Fitting a minibinder to an ArsR-type helix-turn-helix protein

A surface that mixes exposed backbone, arginines and hydrophobic side chains poses a chemical problem: a binder must cover the greasy parts while giving new partners to the polar groups it shields from water. This site, on an HTH arsR-type domain-containing protein from Pseudomonadota, was such a surface.

Target sequence: MIDVDLAHKALAHPFRRIVLRWLKAPDTLLANAARLRSQHGVPLSSIAARSGLSQSTVSAHIAVLCEAGLIVATQVGQWRFVARDDSGIAAFVAQVVSDL

Starting minibinder: MAEEELKAIFEALERKDLEEAKRLFKEFAKKYGLNPEHARAQESEIDSFISLRRKGKLSDEEADDMVALNKEHLILRVERLMPALRRFLYRFA

In silico complex, binder last:
Amino acid sequence: MIDVDLAHKALAHPFRRIVLRWLKAPDTLLANAARLRSQHGVPLSSIAARSGLSQSTVSAHIAVLCEAGLIVATQVGQWRFVARDDSGIAAFVAQVVSDL
Amino acid sequence: MAEEELKAIFEALERKDLEEAKRLFKEFAKKYGLNPEHARAQESEIDSFISLRRKGKLSDEEADDMVALNKEHLILRVERLMPALRRFLYRFA
């Protein structure tokens, strides 16, 4: 079950859409350090490095996307990993198709 | 020039000479006029590495991972700020 209103609000910001696009192609974030890519996605700090935004600014955007059910954040050791929530995104898309 | 200076930073990270890596990066950032806020972000990541290592909070594997991550993040930041170096940066991957 996806909160469609929260998902629409999360996607209204251009940077949050960019994050989702980057997470579709994680090679663009960790092309040269492939071992660090995991089943949990990529480090939040890599998104900060790529975007040029502070980690705190990126973290706030990640929190909005997580709350909307569009991405998952996981702590593994010293790293906070971020990945697409494929089921959440699929549920949102299905609801949009059904409603519009 | 810029390539040789970047090479020195990468090599310091690889041997985990983190204070030297930080010093070299600060000199590089100043010399090439990197945006101060972006430069501080990279320095902060090196500082976090130094702190965790000093506290004994990193396994050998985690330390190697932090080297790789710091190198990758340096590539991402310099490429964005100095696109002409893109091909050179990717040789360190």

Every structure here, and every gain, loss or tie, was computed rather than measured.

The 93-residue binder engaged the site mainly through its fourth helix. Its E61 and D65 formed salt bridges with target R35, while L69 lay against target L36 and W79. Further along the helix, E72 hydrogen-bonded to the backbone of the target's A31 to A33 loop, H73 bonded to target S46, and L76 rested on target A49 and R50. Each candidate was made from the best design so far, called the reference. Below, residues belong to the binder unless assigned to the target.

Against the target, D65V with R80M made for an essentially unchanged binder in the predictions. Valine gave up the salt bridge to target R35, but methionine settled against target R50, S51 and G52, which arginine had only grazed, and E79 gained a salt bridge to target R50. Losses and gains may have cancelled. The starting design remained the reference.

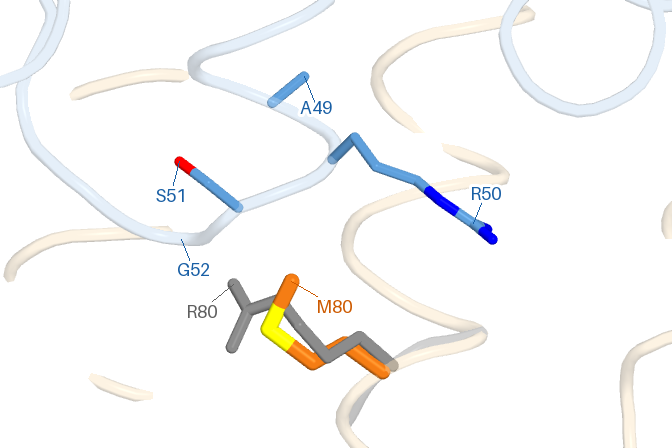
R80M beside target A49 to G52, with the old side chain gray, the new one orange and target residues blue. In every panel, a dashed line is a polar contact in that particular model; the text counts only contacts that most of the models share.

The L69Y and R77Y candidate, set against the reference, was predicted to bind far more weakly. L69 had touched target L36 and W79, and R77 target A49, but the candidate could not be placed reliably. The rings may have been too bulky for this face of the helix.

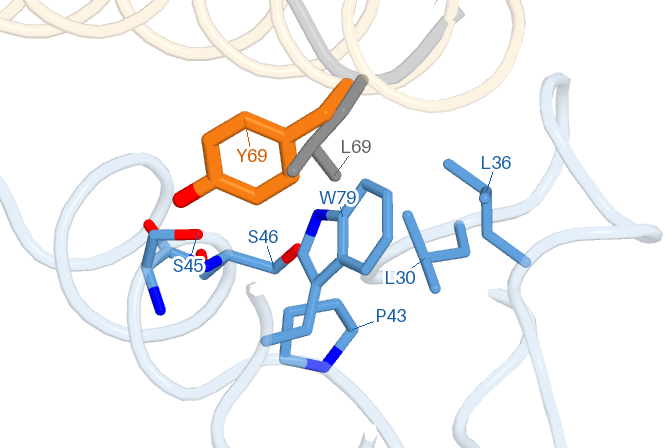
L69Y overlaid on the earlier pose, near target L36, P43 and W79.

With L69Y and L76T in place, the reference was expected to remain the better binder. The candidate adopted a different pose, with Y69 against target H13 and P14, and T76 without a lasting partner. Neither design carrying Y69 reproduced the original pose, suggesting that tyrosine fitted poorly where leucine had sat.

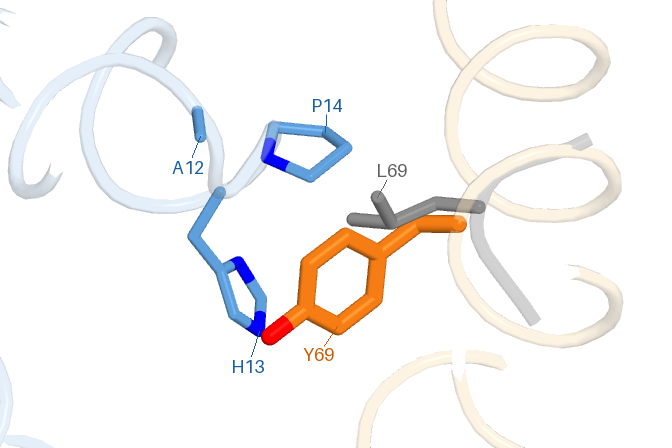
L69Y near target A12, H13 and P14, with the old binder overlaid on the new pose.

The computed binding verdict on E72D with F92Y was a large improvement. D72 kept the hydrogen bonds to the backbone of target A31, N32 and A33 and added one to the N32 side chain. Y92, in the fifth helix, bonded to target N32 through its own backbone, where phenylalanine had made no lasting contact. A68 and K71 also engaged target N32, while E62 left target W79. The shorter acid may have drawn the loop closer, although neither substitution was tested alone. This candidate became the reference.

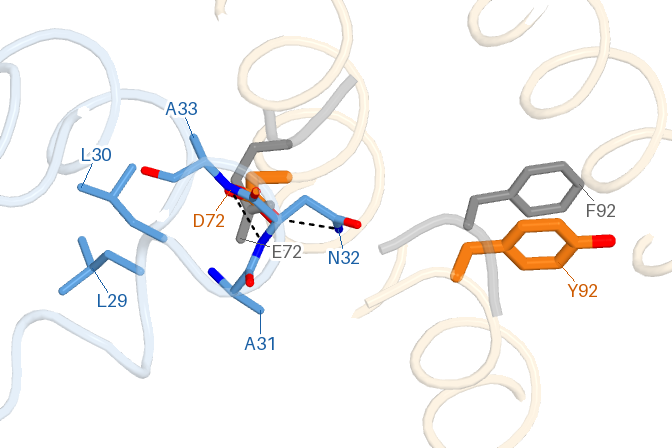
E72D and F92Y with target residues L29 to A33.

Carrying D64E and Y92L, the binder was predicted to be about as strong as the reference, which was retained. Position 64 lost a marginal contact with target R35, and position 92 its backbone bond to target N32. That bond therefore seemed dispensable.

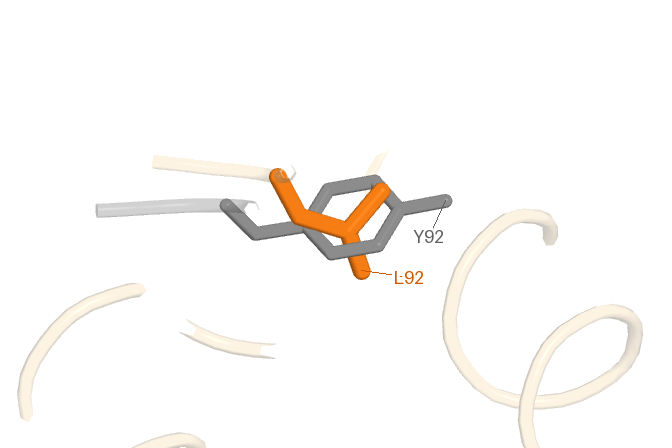
Y92L, with no target residue near enough to draw.

E61L with L76G made for a much worse binder in the model. L61 still touched target R35 but could not pair with its charge. Glycine only brushed target A49, where leucine had covered target L29, A49 and R50. Glycine also tends to destabilize helices, so both substitutions plausibly carried a cost.

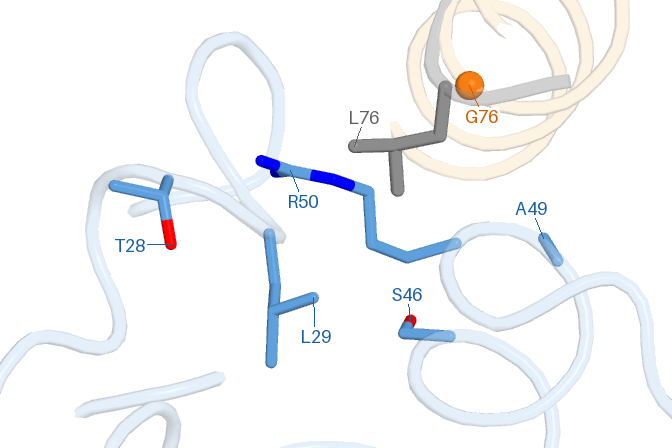
L76G among target L29, A49 and R50.

Compared with the reference, the E61Y and R77F candidate had weaker predicted binding. Tyrosine replaced the salt bridge to target R35 with a hydrogen bond, and phenylalanine lost arginine's contact with target A49. Either change could have been responsible.

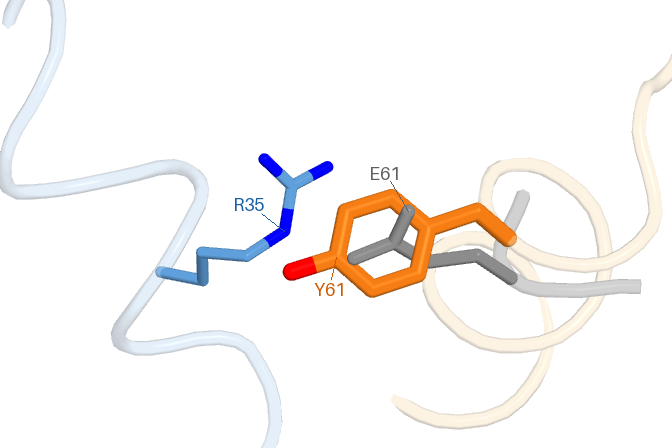
E61Y beside target R35.

Once D65Q and L76M were introduced, the reference was roughly matched in computed binding and stayed in place. Methionine preserved leucine's contacts with target L29, A49 and R50, as a flexible hydrophobic side chain often can. Glutamine lost the salt bridge to target R35, while L58 and E62 picked up target Q78 and W79, respectively. Again, a design had lost the charge of D65 without a net penalty.

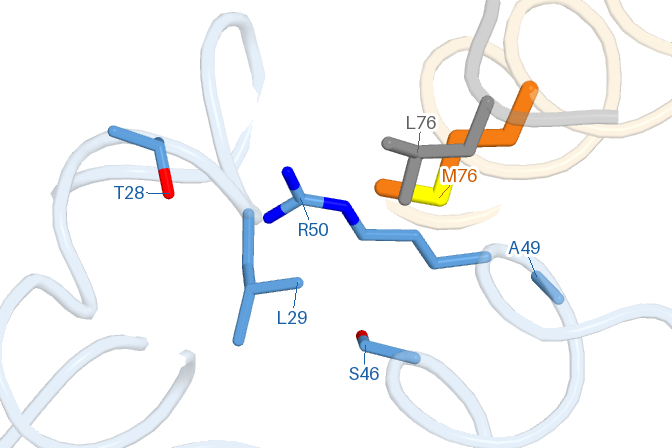
L76M among target L29, A49 and R50.

For E37L with A68T, the predicted verdict was worsened binding. E37 had only skimmed target S54, and leucine made no lasting contact. A68 had sat against target N32 and A33, whereas threonine did not, and K71 also lost hold of target N32. A branched side chain may have kept the loop at a distance.

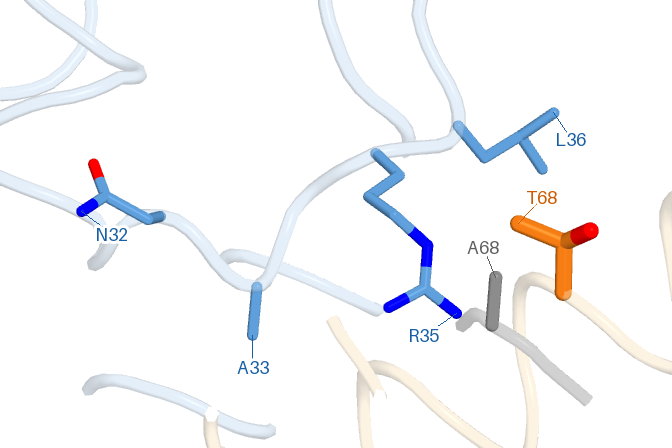
A68T near target N32, A33, R35 and L36.

Bearing H73R and L76Q, the binder was expected to be far weaker than the reference. No dependable pose emerged, so the new contacts were unknown. H73 had fitted against target S45, S46 and A49, with L76 alongside. A long cation and a polar amide may have been poor replacements in this central patch.

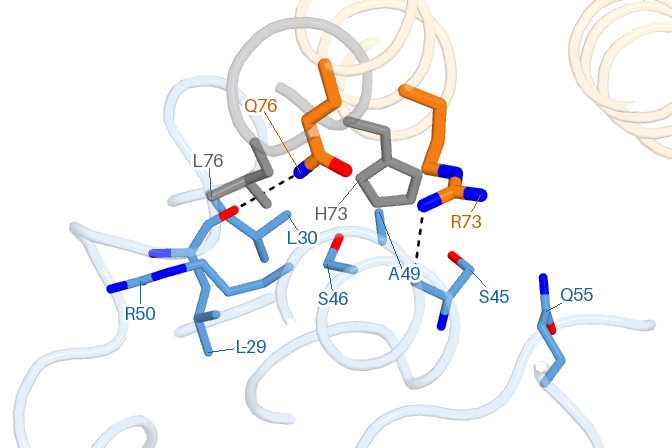
H73R and L76Q near target L29, S45, S46, A49 and R50.

A68F together with R80Q gave a much poorer predicted binder. Phenylalanine touched target N32 and R35 instead of N32 and A33, while K71 parted from target N32 and E61 lost its salt bridge. Glutamine exchanged contacts with target S51 and G52 for bonds to the backbone of target A49 and R50. Those bonds apparently could not offset the disruption near the loop.

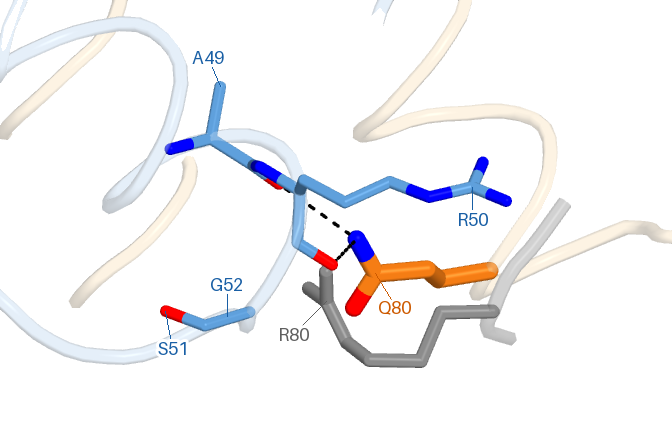
R80Q beside target A49 to G52.

The L76I and Y92H candidate bound less tightly than the reference in the model. Isoleucine reached the same target residues as leucine, but both H92 and K71 lost contact with target N32. Since the bond from position 92 had seemed dispensable, the K71 loss or isoleucine's different shape offered likelier explanations.

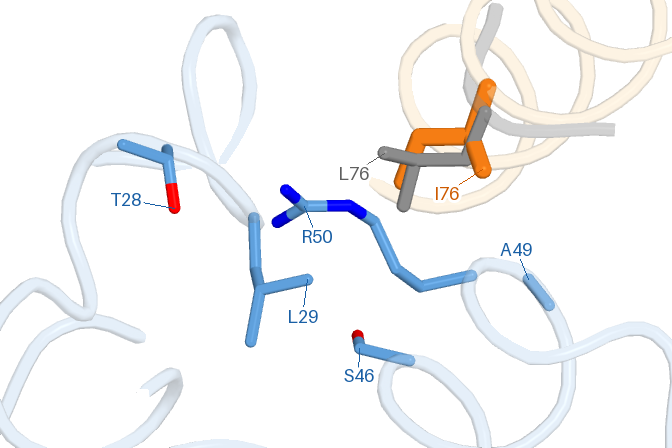
L76I among target L29, A49 and R50.

With D64E and R77Y installed, the reference kept the advantage in predicted binding. E64 made no lasting contact, tyrosine touched target A49 as arginine had, and Y90 gained target A31. These contacts did not explain the decline, though the earlier tie involving D64E cast suspicion on R77Y.

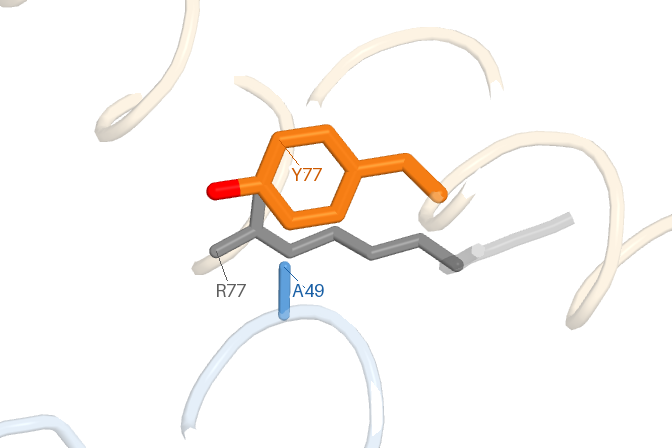
R77Y beside target A49.

The modelled verdict on E37Q with R87E was improved binding. E37 had only grazed target S54, and neither Q37 nor either residue at position 87 held a steady contact, so the interface offered no direct explanation. Longer-range electrostatics or helix stability may have contributed. Both substitutions were carried into the new reference.

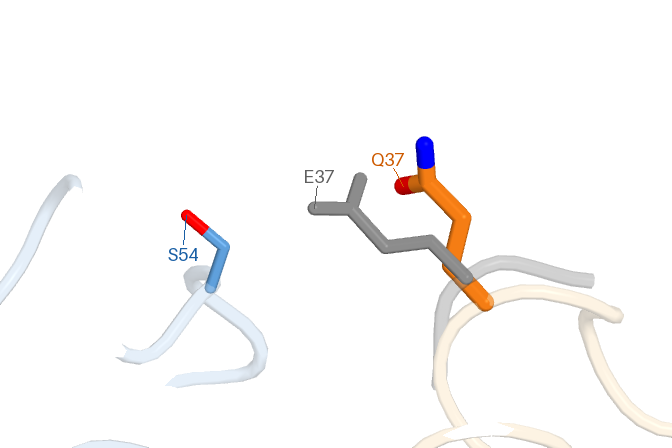
E37Q near target S54.

Carrying A68Y and R77M, the binder was predicted to fall far below this reference. Tyrosine still touched target N32 and A33, but K71 and Y92 lost their bonds to target N32, and methionine did not keep arginine's contact with target A49. Once more, enlarging position 68 coincided with fewer bonds to the loop.

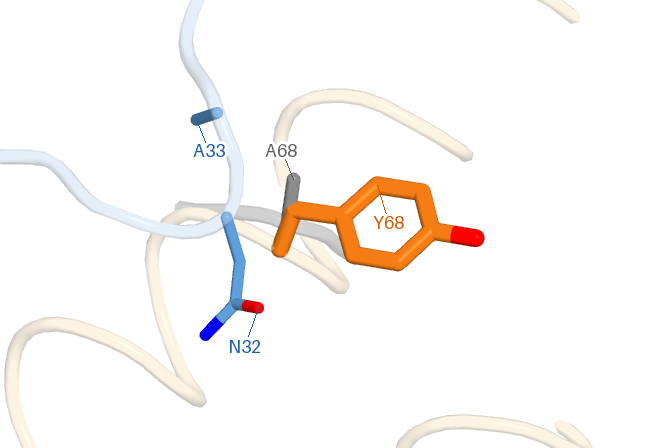
A68Y beside target N32 and A33.

L69N with L76I made for a far worse binder by computation. Asparagine stayed against target L36 and W79 but lost target P43. Isoleucine kept leucine's partners, while K71 lost its bond to target N32. Placing an amide among hydrophobic groups probably cost hydration without repaying it, although L76I may have shared the blame.

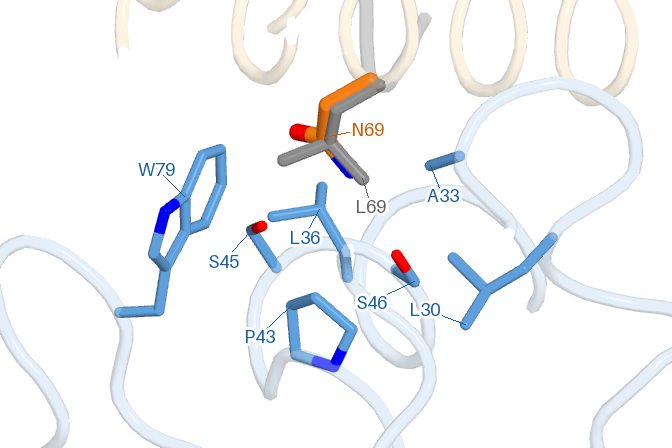
L69N among target L36, P43 and W79.

Next to the reference, the L69A and I75V candidate showed much weaker predicted binding. Alanine also fell short of target P43, D65 left target W79, and K71 left target N32. V75 touched target A31, where isoleucine had just brushed target N32. Alanine probably left the hydrophobic patch underfilled.

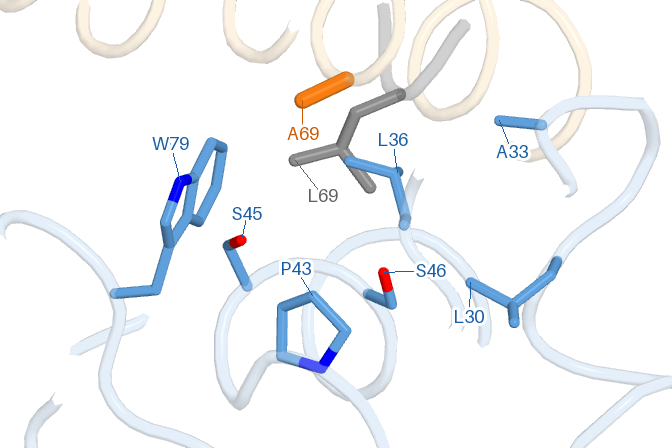
L69A among target L36, P43 and W79.

After H38N and R77V were applied, the reference was still expected to bind better. Asparagine scarcely reached target G52, on which histidine had rested, and Y92 lost its bond to target N32. Valine retained target A49, but its low helix propensity may have counted against it.

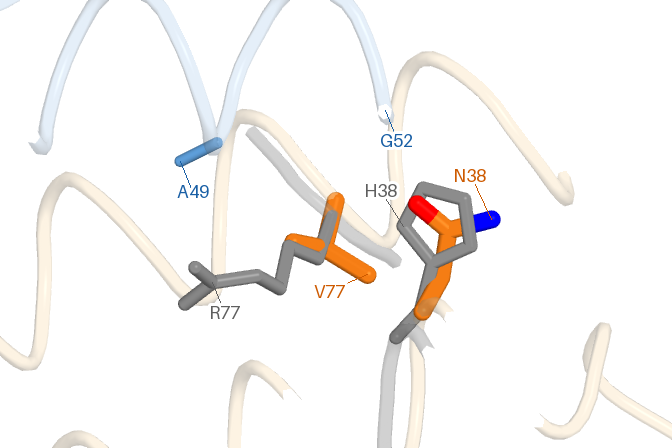
R77V and H38N with target A49 and G52.

For D72V with L76Q, the computed verdict was sharply worsened binding, with no trustworthy pose. Valine's side chain could not supply the hydrogen bonds that aspartate had made to the target loop, and glutamine put a polar group where leucine had met target L29 and A49. Either loss might have unseated the helix.

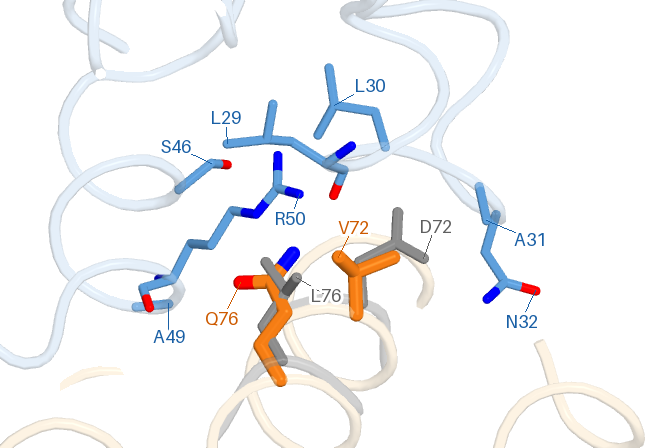
D72V and L76Q overlaid on the earlier pose, near target L29 to N32, A49 and R50.

The best design overall carried E37Q, E72D, R87E and F92Y. It had a confidently modelled interface and was predicted to bind far better than the start.

Final sequence: MAEEELKAIFEALERKDLEEAKRLFKEFAKKYGLNPQHARAQESEIDSFISLRRKGKLSDEEADDMVALNKDHLILRVERLMPALREFLYRYA

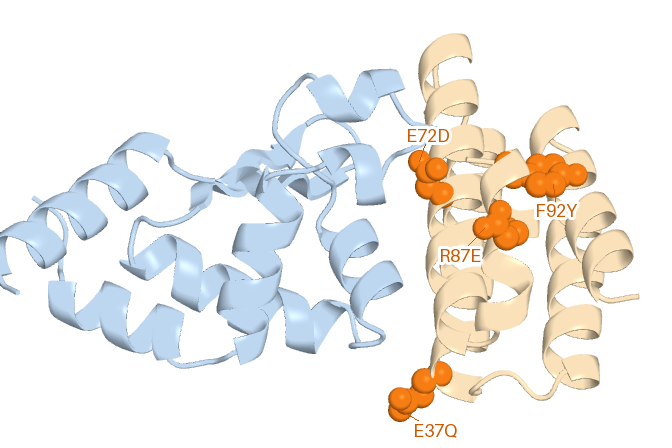
The final complex, with the target pale blue, the binder pale orange and the substituted side chains as orange spheres.

Because substitutions came in pairs, the preferences of single positions remained inferences. The predictions favored a fourth helix with a short acid at 72 for the target's A31 to A33 loop, supported by a small alanine at 68 and by K71 reaching target N32. They favored leucine at 69 against target L36, P43 and W79, histidine at 73 beside target S46, and leucine or methionine at 76 over target L29, A49 and R50. Designs keeping E61 and R77 fared better than those replacing them, whereas positions 65 and 92 allowed some variation, and Q37 with E87 helped without steady target contact. The changes to avoid were added bulk at 68, an aromatic, polar or undersized residue at 69, loss of the acid at 72, and glycine, polar or beta-branched residues at 76.